Interviewer: The target is a DNA-packaging protein from Planococcaceae, possibly one domain of it: MAMTLDELKIRINATADDLVLQTKLDDAIDFVCGYLHRTFNDEKPMPLKVKRIVAKYVQSELTFTDGIKSESIDGLSQTFESKSERDNAIKAELRSTGLRKFAWYRG

The starting nanobody, numbered sequentially like the target, is: QLQLVESGGGLVQAGGSLRLSCTASGSANSMGWFRQGPGKEREFVAYINLIGGSKYYADSVKGRFTISRDNAKNTLYLQMNSLKSEDTAVYYCAAEYTVKGEDKGVWGKGTRVTVSS

Predicted structure:
């Protein structure tokens, strides 16, 4: 297991359901591992600096969806820009760990 | 955008050594070496993550090749020892960098290495 729900709960202040938190945690792990081109497991555990970034991603997901006030068409456009800025900030933090593998050598 | 210039290729006897250089026009997140031998597809040789310093090698070159970097000169090196005829290839420098949140890759033009038996 790359990161547990208990480990997430220690790092964020959230009152959401465990099922919601577990879903967000799984999604965040997939995003982070996909960007780093790495898999973490019991043999190769996730470093603490990566766990912190996963927790930050989950926290931003919980607050970001509340910040999208756009049932209107205009709000939809702003939603995409804000999500892109959030994702880019997380990616920048992931790059700073020095753990991203050289992915494009395949292509 | 980012440009890469390789040098150091040439003709060398089997068992010999050669050092390749790749100078980048700017900063990169990672840099590496690939090669393409006659009638073969381009294959991975070695790379370094320039932020964390982690190095990776293809199994076929472990223990014989060493990747390194001079940060002050934006220059990547590949020290090739105990060369074999199967190391004959065009060697390409490659880099990954980020501009405005977009990750981009770039290749050099390559430098030819011929290992004679």
């Amino acid at each position: 297991m790359a990161m547990t729900l208990d480990e997430l709960k220690i790092r964020i202040n959230a009152t959401a359901d465990d099922l919601v938190l577990q879903t967000k945690l799984d999604d965040a792990i997939d995003f982070v591992c996909g960007y780093l081109h790495r898999t973490f497991n019991d043999e190769k555990p996730m470093p603490l600096k990566v766990k912190r970034i996963v927790a930050k991603y989950v926290q931003s997901e919980l607050t970001f969806t509340d910040g999208i006030k756009s049932e209107s068409i205009d709000g939809l456009s702003q939603t995409f820009e804000s999500k892109s800025e959030r994702d880019n900030a997380i990616k920048a933090e992931l790059r700073s760990t020095g753990l991203r593998k050289f992915a494009w050598y395949r292509g | 955008q980012l440009q890469l210039v390789e040098s150091g290729g040439g003709l060398v006897q089997a068992g010999g050594s050669l050092r390749l250089s790749c100078t980048a026009s700017g900063s990169a997140n990672s840099m590496g070496w690939f090669r393409q031998g006659p009638g073969k597809e381009r294959e991975f040789v070695a790379y370094i993550n320039l932020i964390g310093g982690s190095k990776y090698y293809a199994d076929s070159v472990k223990g014989r090749f060493t990747i390194s970097r001079d940060n002050a000169k934006n220059t990547l090196y590949l020290q090739m020892n105990s060369l074999k005829s199967e190391d004959t290839a065009v060697y390409y420098c490659a880099a990954e960098y980020t501009v405005k949140g977009e990750d981009k890759g770039v290749w050099g033009k390559g430098t030819r290495v011929t290992v004679s038996s």

Designer: Every structure and effect on binding here is computed, not measured.

Interviewer: The first round puts threonine in place of the binder's Ile51, which rests against target Arg95, Ser96 and Gly98. Can this variant out-bind its parent, the best design so far?

Designer: No, it is predicted to fall short. No reliable binding arrangement emerges. Threonine is smaller and more polar, so it may cover that patch less well.

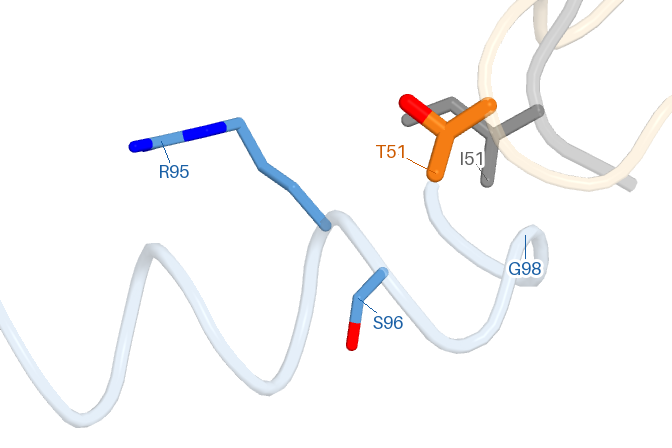
Threonine (orange) in place of binder Ile51 (gray), with target Arg95, Ser96 and Gly98 in blue. Dashes in these pictures mark polar contacts in a single prediction; only those that persist from model to model count as bonds in the text.

Interviewer: Imagine phenylalanine in place of the binder's Ala95, which only grazes target Phe102 and Trp104. How would affinity compare?

Designer: Predicted affinity is lower than the parent's, and the binder's placement becomes uncertain. There may be too little room here for a ring.

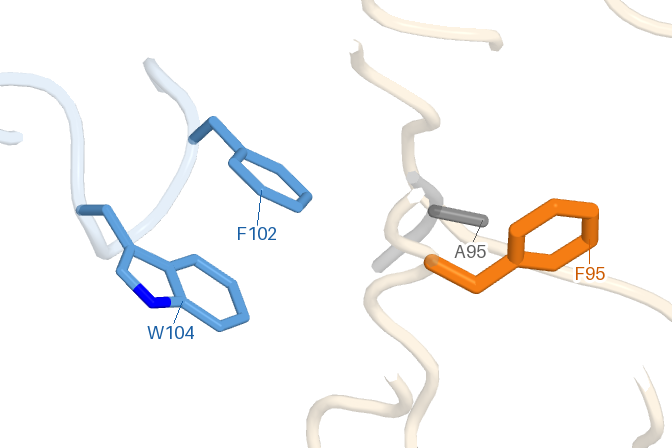
Phenylalanine in place of binder Ala95, with target Phe102 and Trp104.

Interviewer: The binder's Val106 just brushes target Trp104. Is tryptophan in its place expected to keep, gain or lose binding?

Designer: It is expected to lose binding. The complex has no dependable model, so contacts cannot explain why, though the bulky ring may be hard to accommodate.

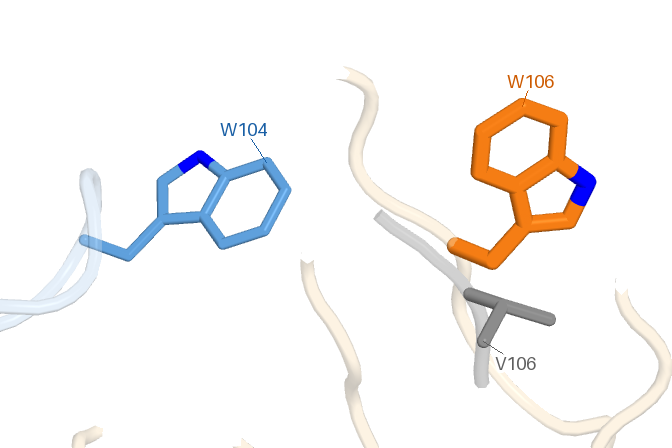
Tryptophan in place of binder Val106, with target Trp104.

Interviewer: The binder's Thr98 lies against target Arg95. Can valine in its place beat the parent?

Designer: Yes, in the prediction it can, and the edit is carried forward. Valine still meets that arginine, while binder Tyr47 and Tyr56 gain contact with target Tyr105. Trading a hydroxyl for a methyl preserves the branched shape and may better suit the arginine's hydrocarbon stem.

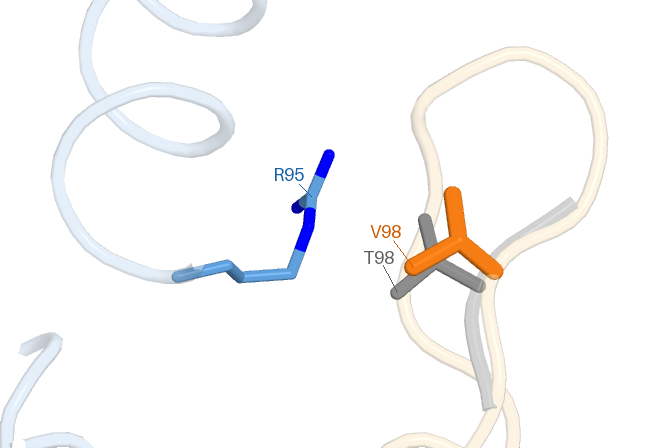
Valine in place of binder Thr98, with target Arg95.

Interviewer: Suppose this new parent has serine in place of Gly52, which scarcely reaches Gly98 in a target loop. How does affinity compare?

Designer: Modelled affinity is higher, so Ser52 stays. It sits against target Gly98 and hydrogen-bonds to its backbone. A small polar side chain seems to bridge a gap that glycine leaves open.

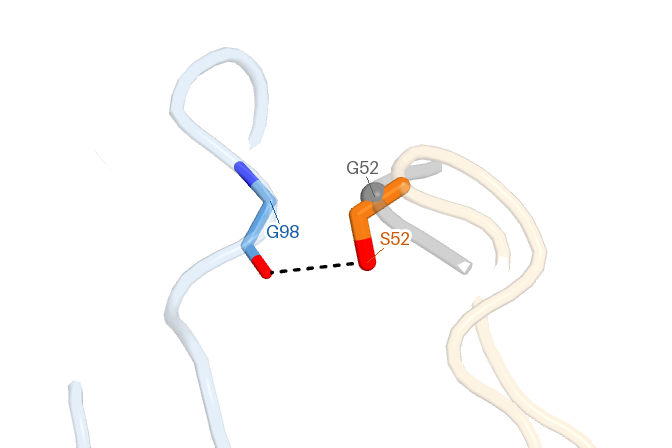
Serine in place of binder Gly52, with target Gly98.

Interviewer: The binder's Asn29 skims Arg95 on a target helix. Should tyrosine in its place keep, gain or lose binding?

Designer: It is expected to keep about the same binding, so the parent stands. The tyrosine lies against target Arg95 and Arg100 and hydrogen-bonds to the latter, yet these added contacts bring no clear benefit.

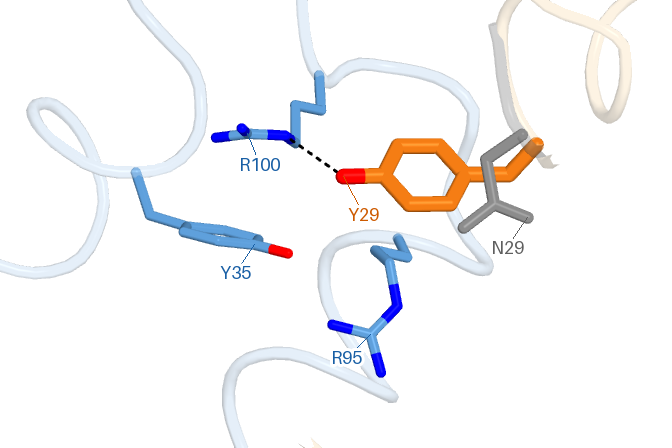
Tyrosine in place of binder Asn29, with target Tyr35, Arg95 and Arg100.

Interviewer: This round gives the binder valine in place of Asp103 and leucine in place of Gly105. The aspartate touches and hydrogen-bonds to target Tyr35 and forms a salt bridge with target Arg95; the glycine grazes target Trp104. Can the pair out-bind the parent?

Designer: No, it is predicted to fall far short. Val103 meets target Arg100, and Leu105 meets target Phe102 and Trp104, but binder Ala94 loses that tryptophan. Greasy contacts may be poor compensation for the aspartate's polar bonds, although neither edit can be blamed alone.

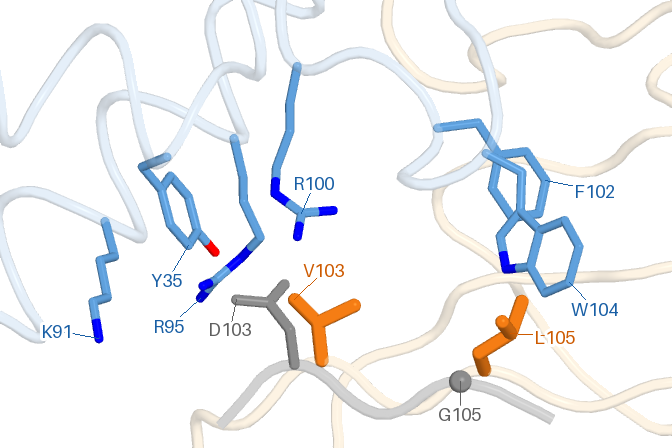
Valine and leucine in place of binder Asp103 and Gly105, with target residues including Tyr35, Arg95, Arg100, Phe102 and Trp104.

Interviewer: Picture glutamine in place of the binder's Tyr56, which hydrogen-bonds to target Arg38 and leans on target Tyr105. What happens to affinity?

Designer: Computed affinity drops. Glutamine only brushes target Lys101, and binder Tyr47 loses both its contact with target Tyr105 and a hydrogen bond to target Phe102's backbone. The ring at 56 may help position its neighbor.

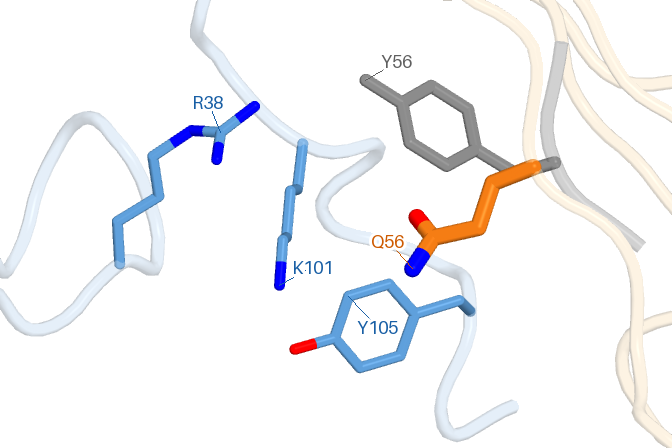
Glutamine in place of binder Tyr56, with target Arg38, Lys101 and Tyr105.

Interviewer: With glutamate in place of the binder's Asn29, at the fringe of target Arg95, is binding kept, gained or lost?

Designer: A loss is expected. Glutamate rests against the arginine, but no salt bridge appears. Partly shielding a charge from water without pairing it could be costly.

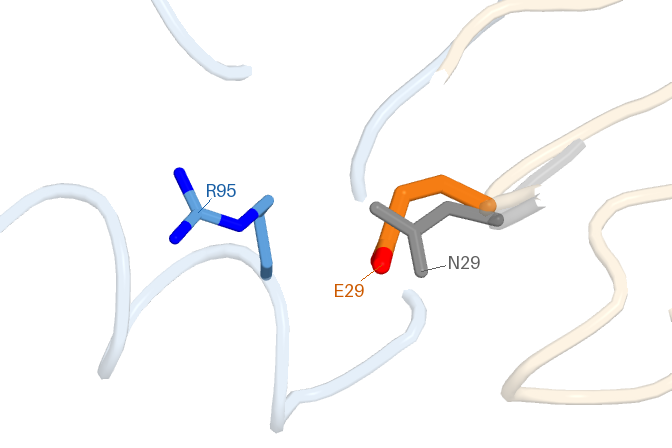
Glutamate in place of binder Asn29, with target Arg95.

Interviewer: Now the binder has phenylalanine in place of Tyr47 and proline in place of Asp103. The tyrosine contacts target Lys101, Phe102 and Tyr105 and bonds to Phe102's backbone; the aspartate holds target Tyr35 and Arg95. Can this variant beat the parent?

Designer: No, predicted binding is far weaker, with no trustworthy placement. The edits remove a hydroxyl and a charge, and proline restricts the backbone. Any of these could contribute.

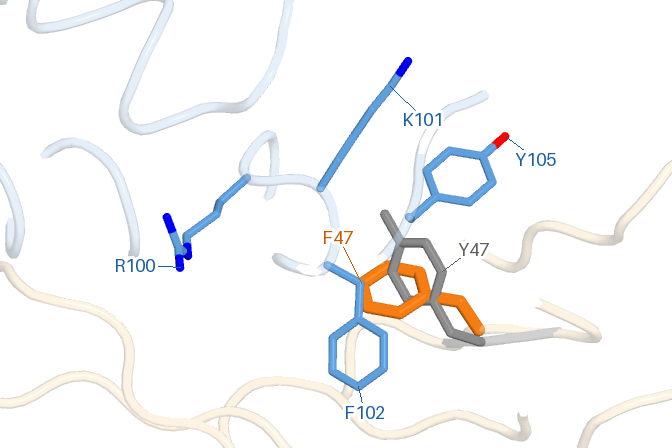
Phenylalanine in place of binder Tyr47, overlaid on the parent's pose, with target Arg100, Lys101, Phe102 and Tyr105.

Interviewer: Imagine glutamate in place of the binder's Ala95, with its faint contact to target Phe102 and Trp104. How would affinity compare?

Designer: It is modelled as far lower. Glutamate finds no lasting partner on the target. Binder Tyr47 and Tyr56 both leave target Tyr105, the former bonding to target Arg100's backbone and the latter meeting target Lys101. A larger, charged residue may fit poorly and shift the interface.

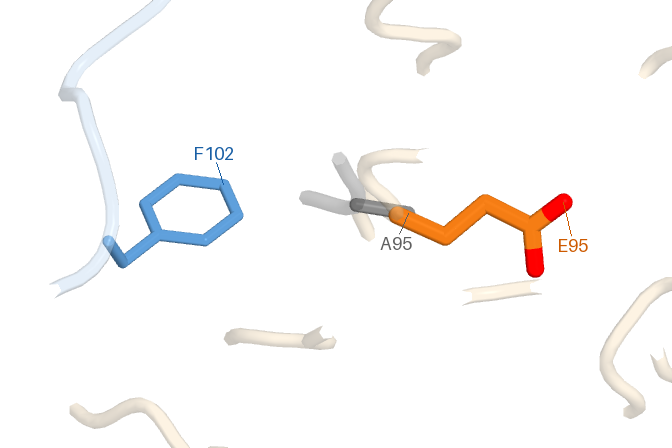
Glutamate in place of binder Ala95, with target Phe102.

Interviewer: The binder's Asn49 touches target Gly98 and hydrogen-bonds to the target backbone there and at Arg100. Is leucine in its place likely to keep, gain or lose binding?

Designer: It is expected to lose a great deal, and no convincing complex emerges. Leucine is similar in size, but its side chain cannot hydrogen-bond, which suggests that the amide anchors this loop.

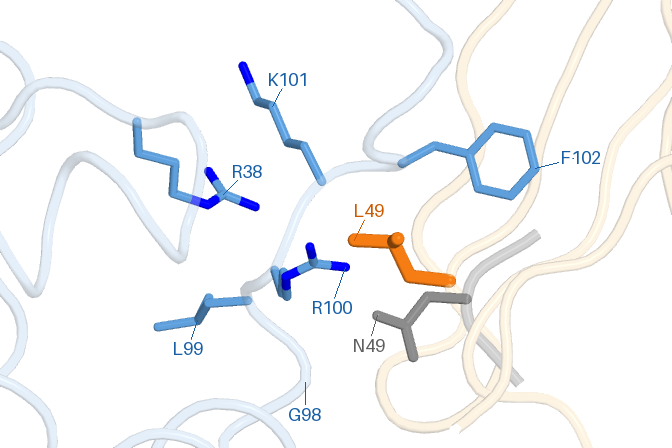
Leucine in place of binder Asn49, with target Arg38 and Gly98 through Phe102.

Interviewer: Can asparagine in place of the binder's Tyr56, the partner of target Arg38 and Tyr105, improve on the parent?

Designer: No, its computed binding falls short. Asparagine hardly reaches target Tyr105, and binder Tyr47 again loses its bond to target Phe102. Neither amide seems able to replace tyrosine's reach and flat surface.

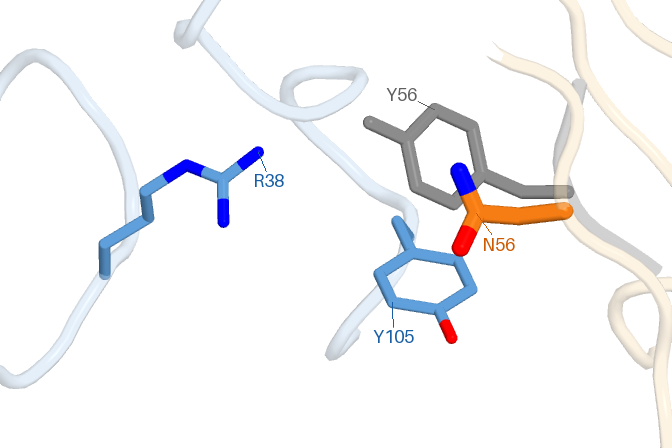
Asparagine in place of binder Tyr56, with target Arg38 and Tyr105.

Interviewer: Consider arginine in place of binder Tyr47, which lies along target Lys101, Phe102 and Tyr105, plus phenylalanine in place of binder Asp103, which bonds to target Tyr35 and Arg95. Where does affinity land?

Designer: Far below the parent's in the prediction, with the binding arrangement unresolved. Adding a positive charge and removing a negative one probably suits this basic surface badly, but the two effects cannot be separated.

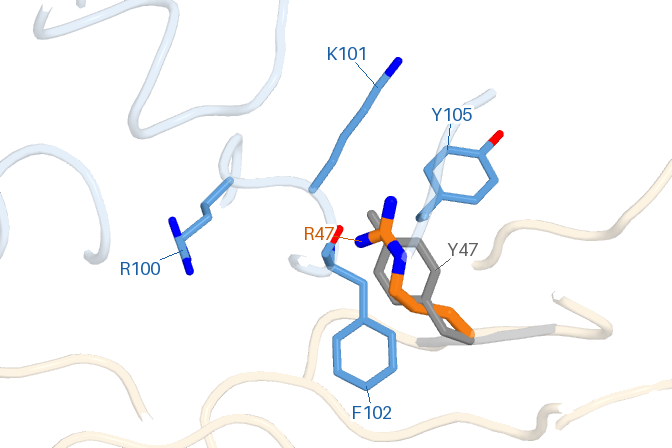
Arginine in place of binder Tyr47, overlaid on the parent's pose, with target Arg100, Lys101, Phe102 and Tyr105.

Interviewer: What about tyrosine in place of the binder's Ala95, just within reach of target Phe102 and Trp104? Is binding kept, gained or lost?

Designer: A large loss is expected. Tyrosine merely grazes target Trp104, so the contacts explain little. Since phenylalanine and glutamate also fare worse, this position probably needs a small residue, perhaps for the nanobody's own packing.

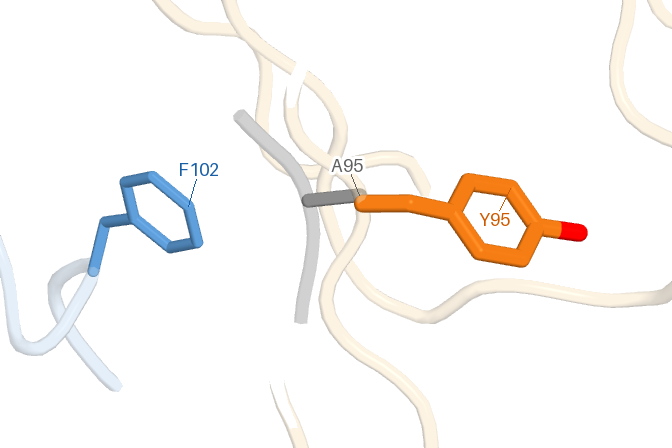
Tyrosine in place of binder Ala95, with target Phe102.

Interviewer: This round pairs tyrosine in place of binder Asn29, which skims target Arg95, with asparagine in place of binder Ser30, which rests on target Phe102. Can it out-bind the parent?

Designer: Yes, it is predicted to, and both edits are kept. Tyr29 again lies against target Arg95 and Arg100 and bonds to the latter. Asn30 retains the contact with target Phe102 and adds a hydrogen bond to target Arg100's backbone. Tyr29 alone ties, so Asn30 appears to make the difference, though it may need the tyrosine beside it.

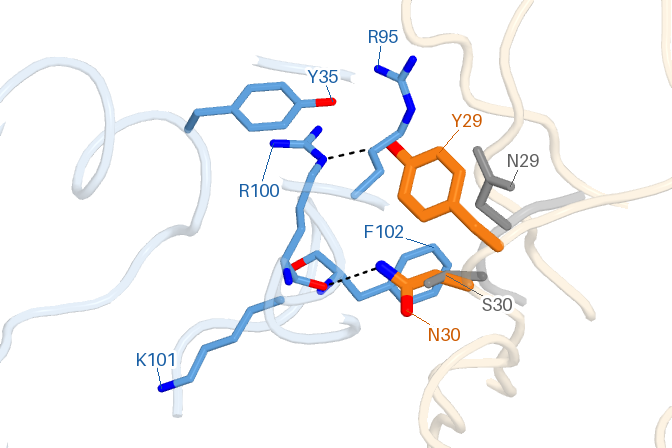
Tyrosine and asparagine in place of binder Asn29 and Ser30, with target Tyr35, Arg95, Arg100, Lys101 and Phe102.

Interviewer: Which design is best overall?

Designer: The one carrying Tyr29, Asn30, Ser52 and Val98. Its interface is modelled with confidence, and it is predicted to bind far better than the start: QLQLVESGGGLVQAGGSLRLSCTASGSAYNMGWFRQGPGKEREFVAYINLISGSKYYADSVKGRFTISRDNAKNTLYLQMNSLKSEDTAVYYCAAEYVVKGEDKGVWGKGTRVTVSS

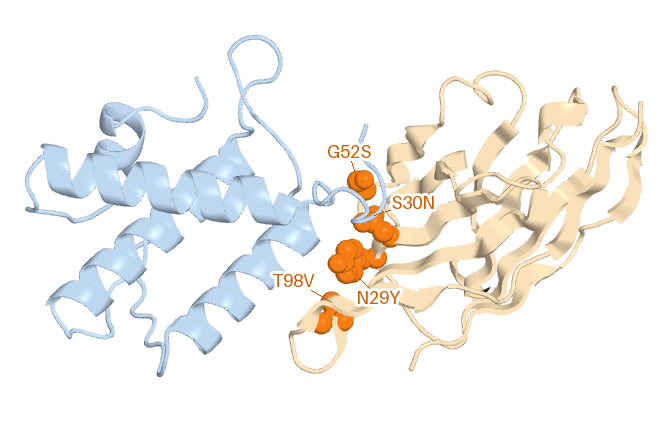
The whole final complex, with the target pale blue, the binder pale orange and side chains that differ from the start as orange spheres.

Interviewer: What does this target want from a binder?

Designer: The predictions favor small polar side chains that hydrogen-bond to the target's loop backbone at Gly98 and Arg100, as binder Asn30, Asn49 and Ser52 do. They favor nonpolar Ile51 and Val98 over threonine beside the target's helix, and tyrosine over an amide at binder position 56.

In the modelled complex, binder Phe34, Phe44, Tyr47, Ala94 and Trp107 cover the target's aromatic Phe102, Trp104 and Tyr105. Binder Glu96 and Asp103 pair with target Arg100 and Arg95, respectively, and binder Tyr29 lies against both arginines. These look worth keeping, though Tyr47 and Asp103 change only in paired edits, Tyr29 alone is neutral, and the others go untested.

The predictions disfavor bulk or charge at binder position 95, tryptophan at 106, leucine at 49 and glutamate at 29. A residue that hardly meets the target is not necessarily free to grow.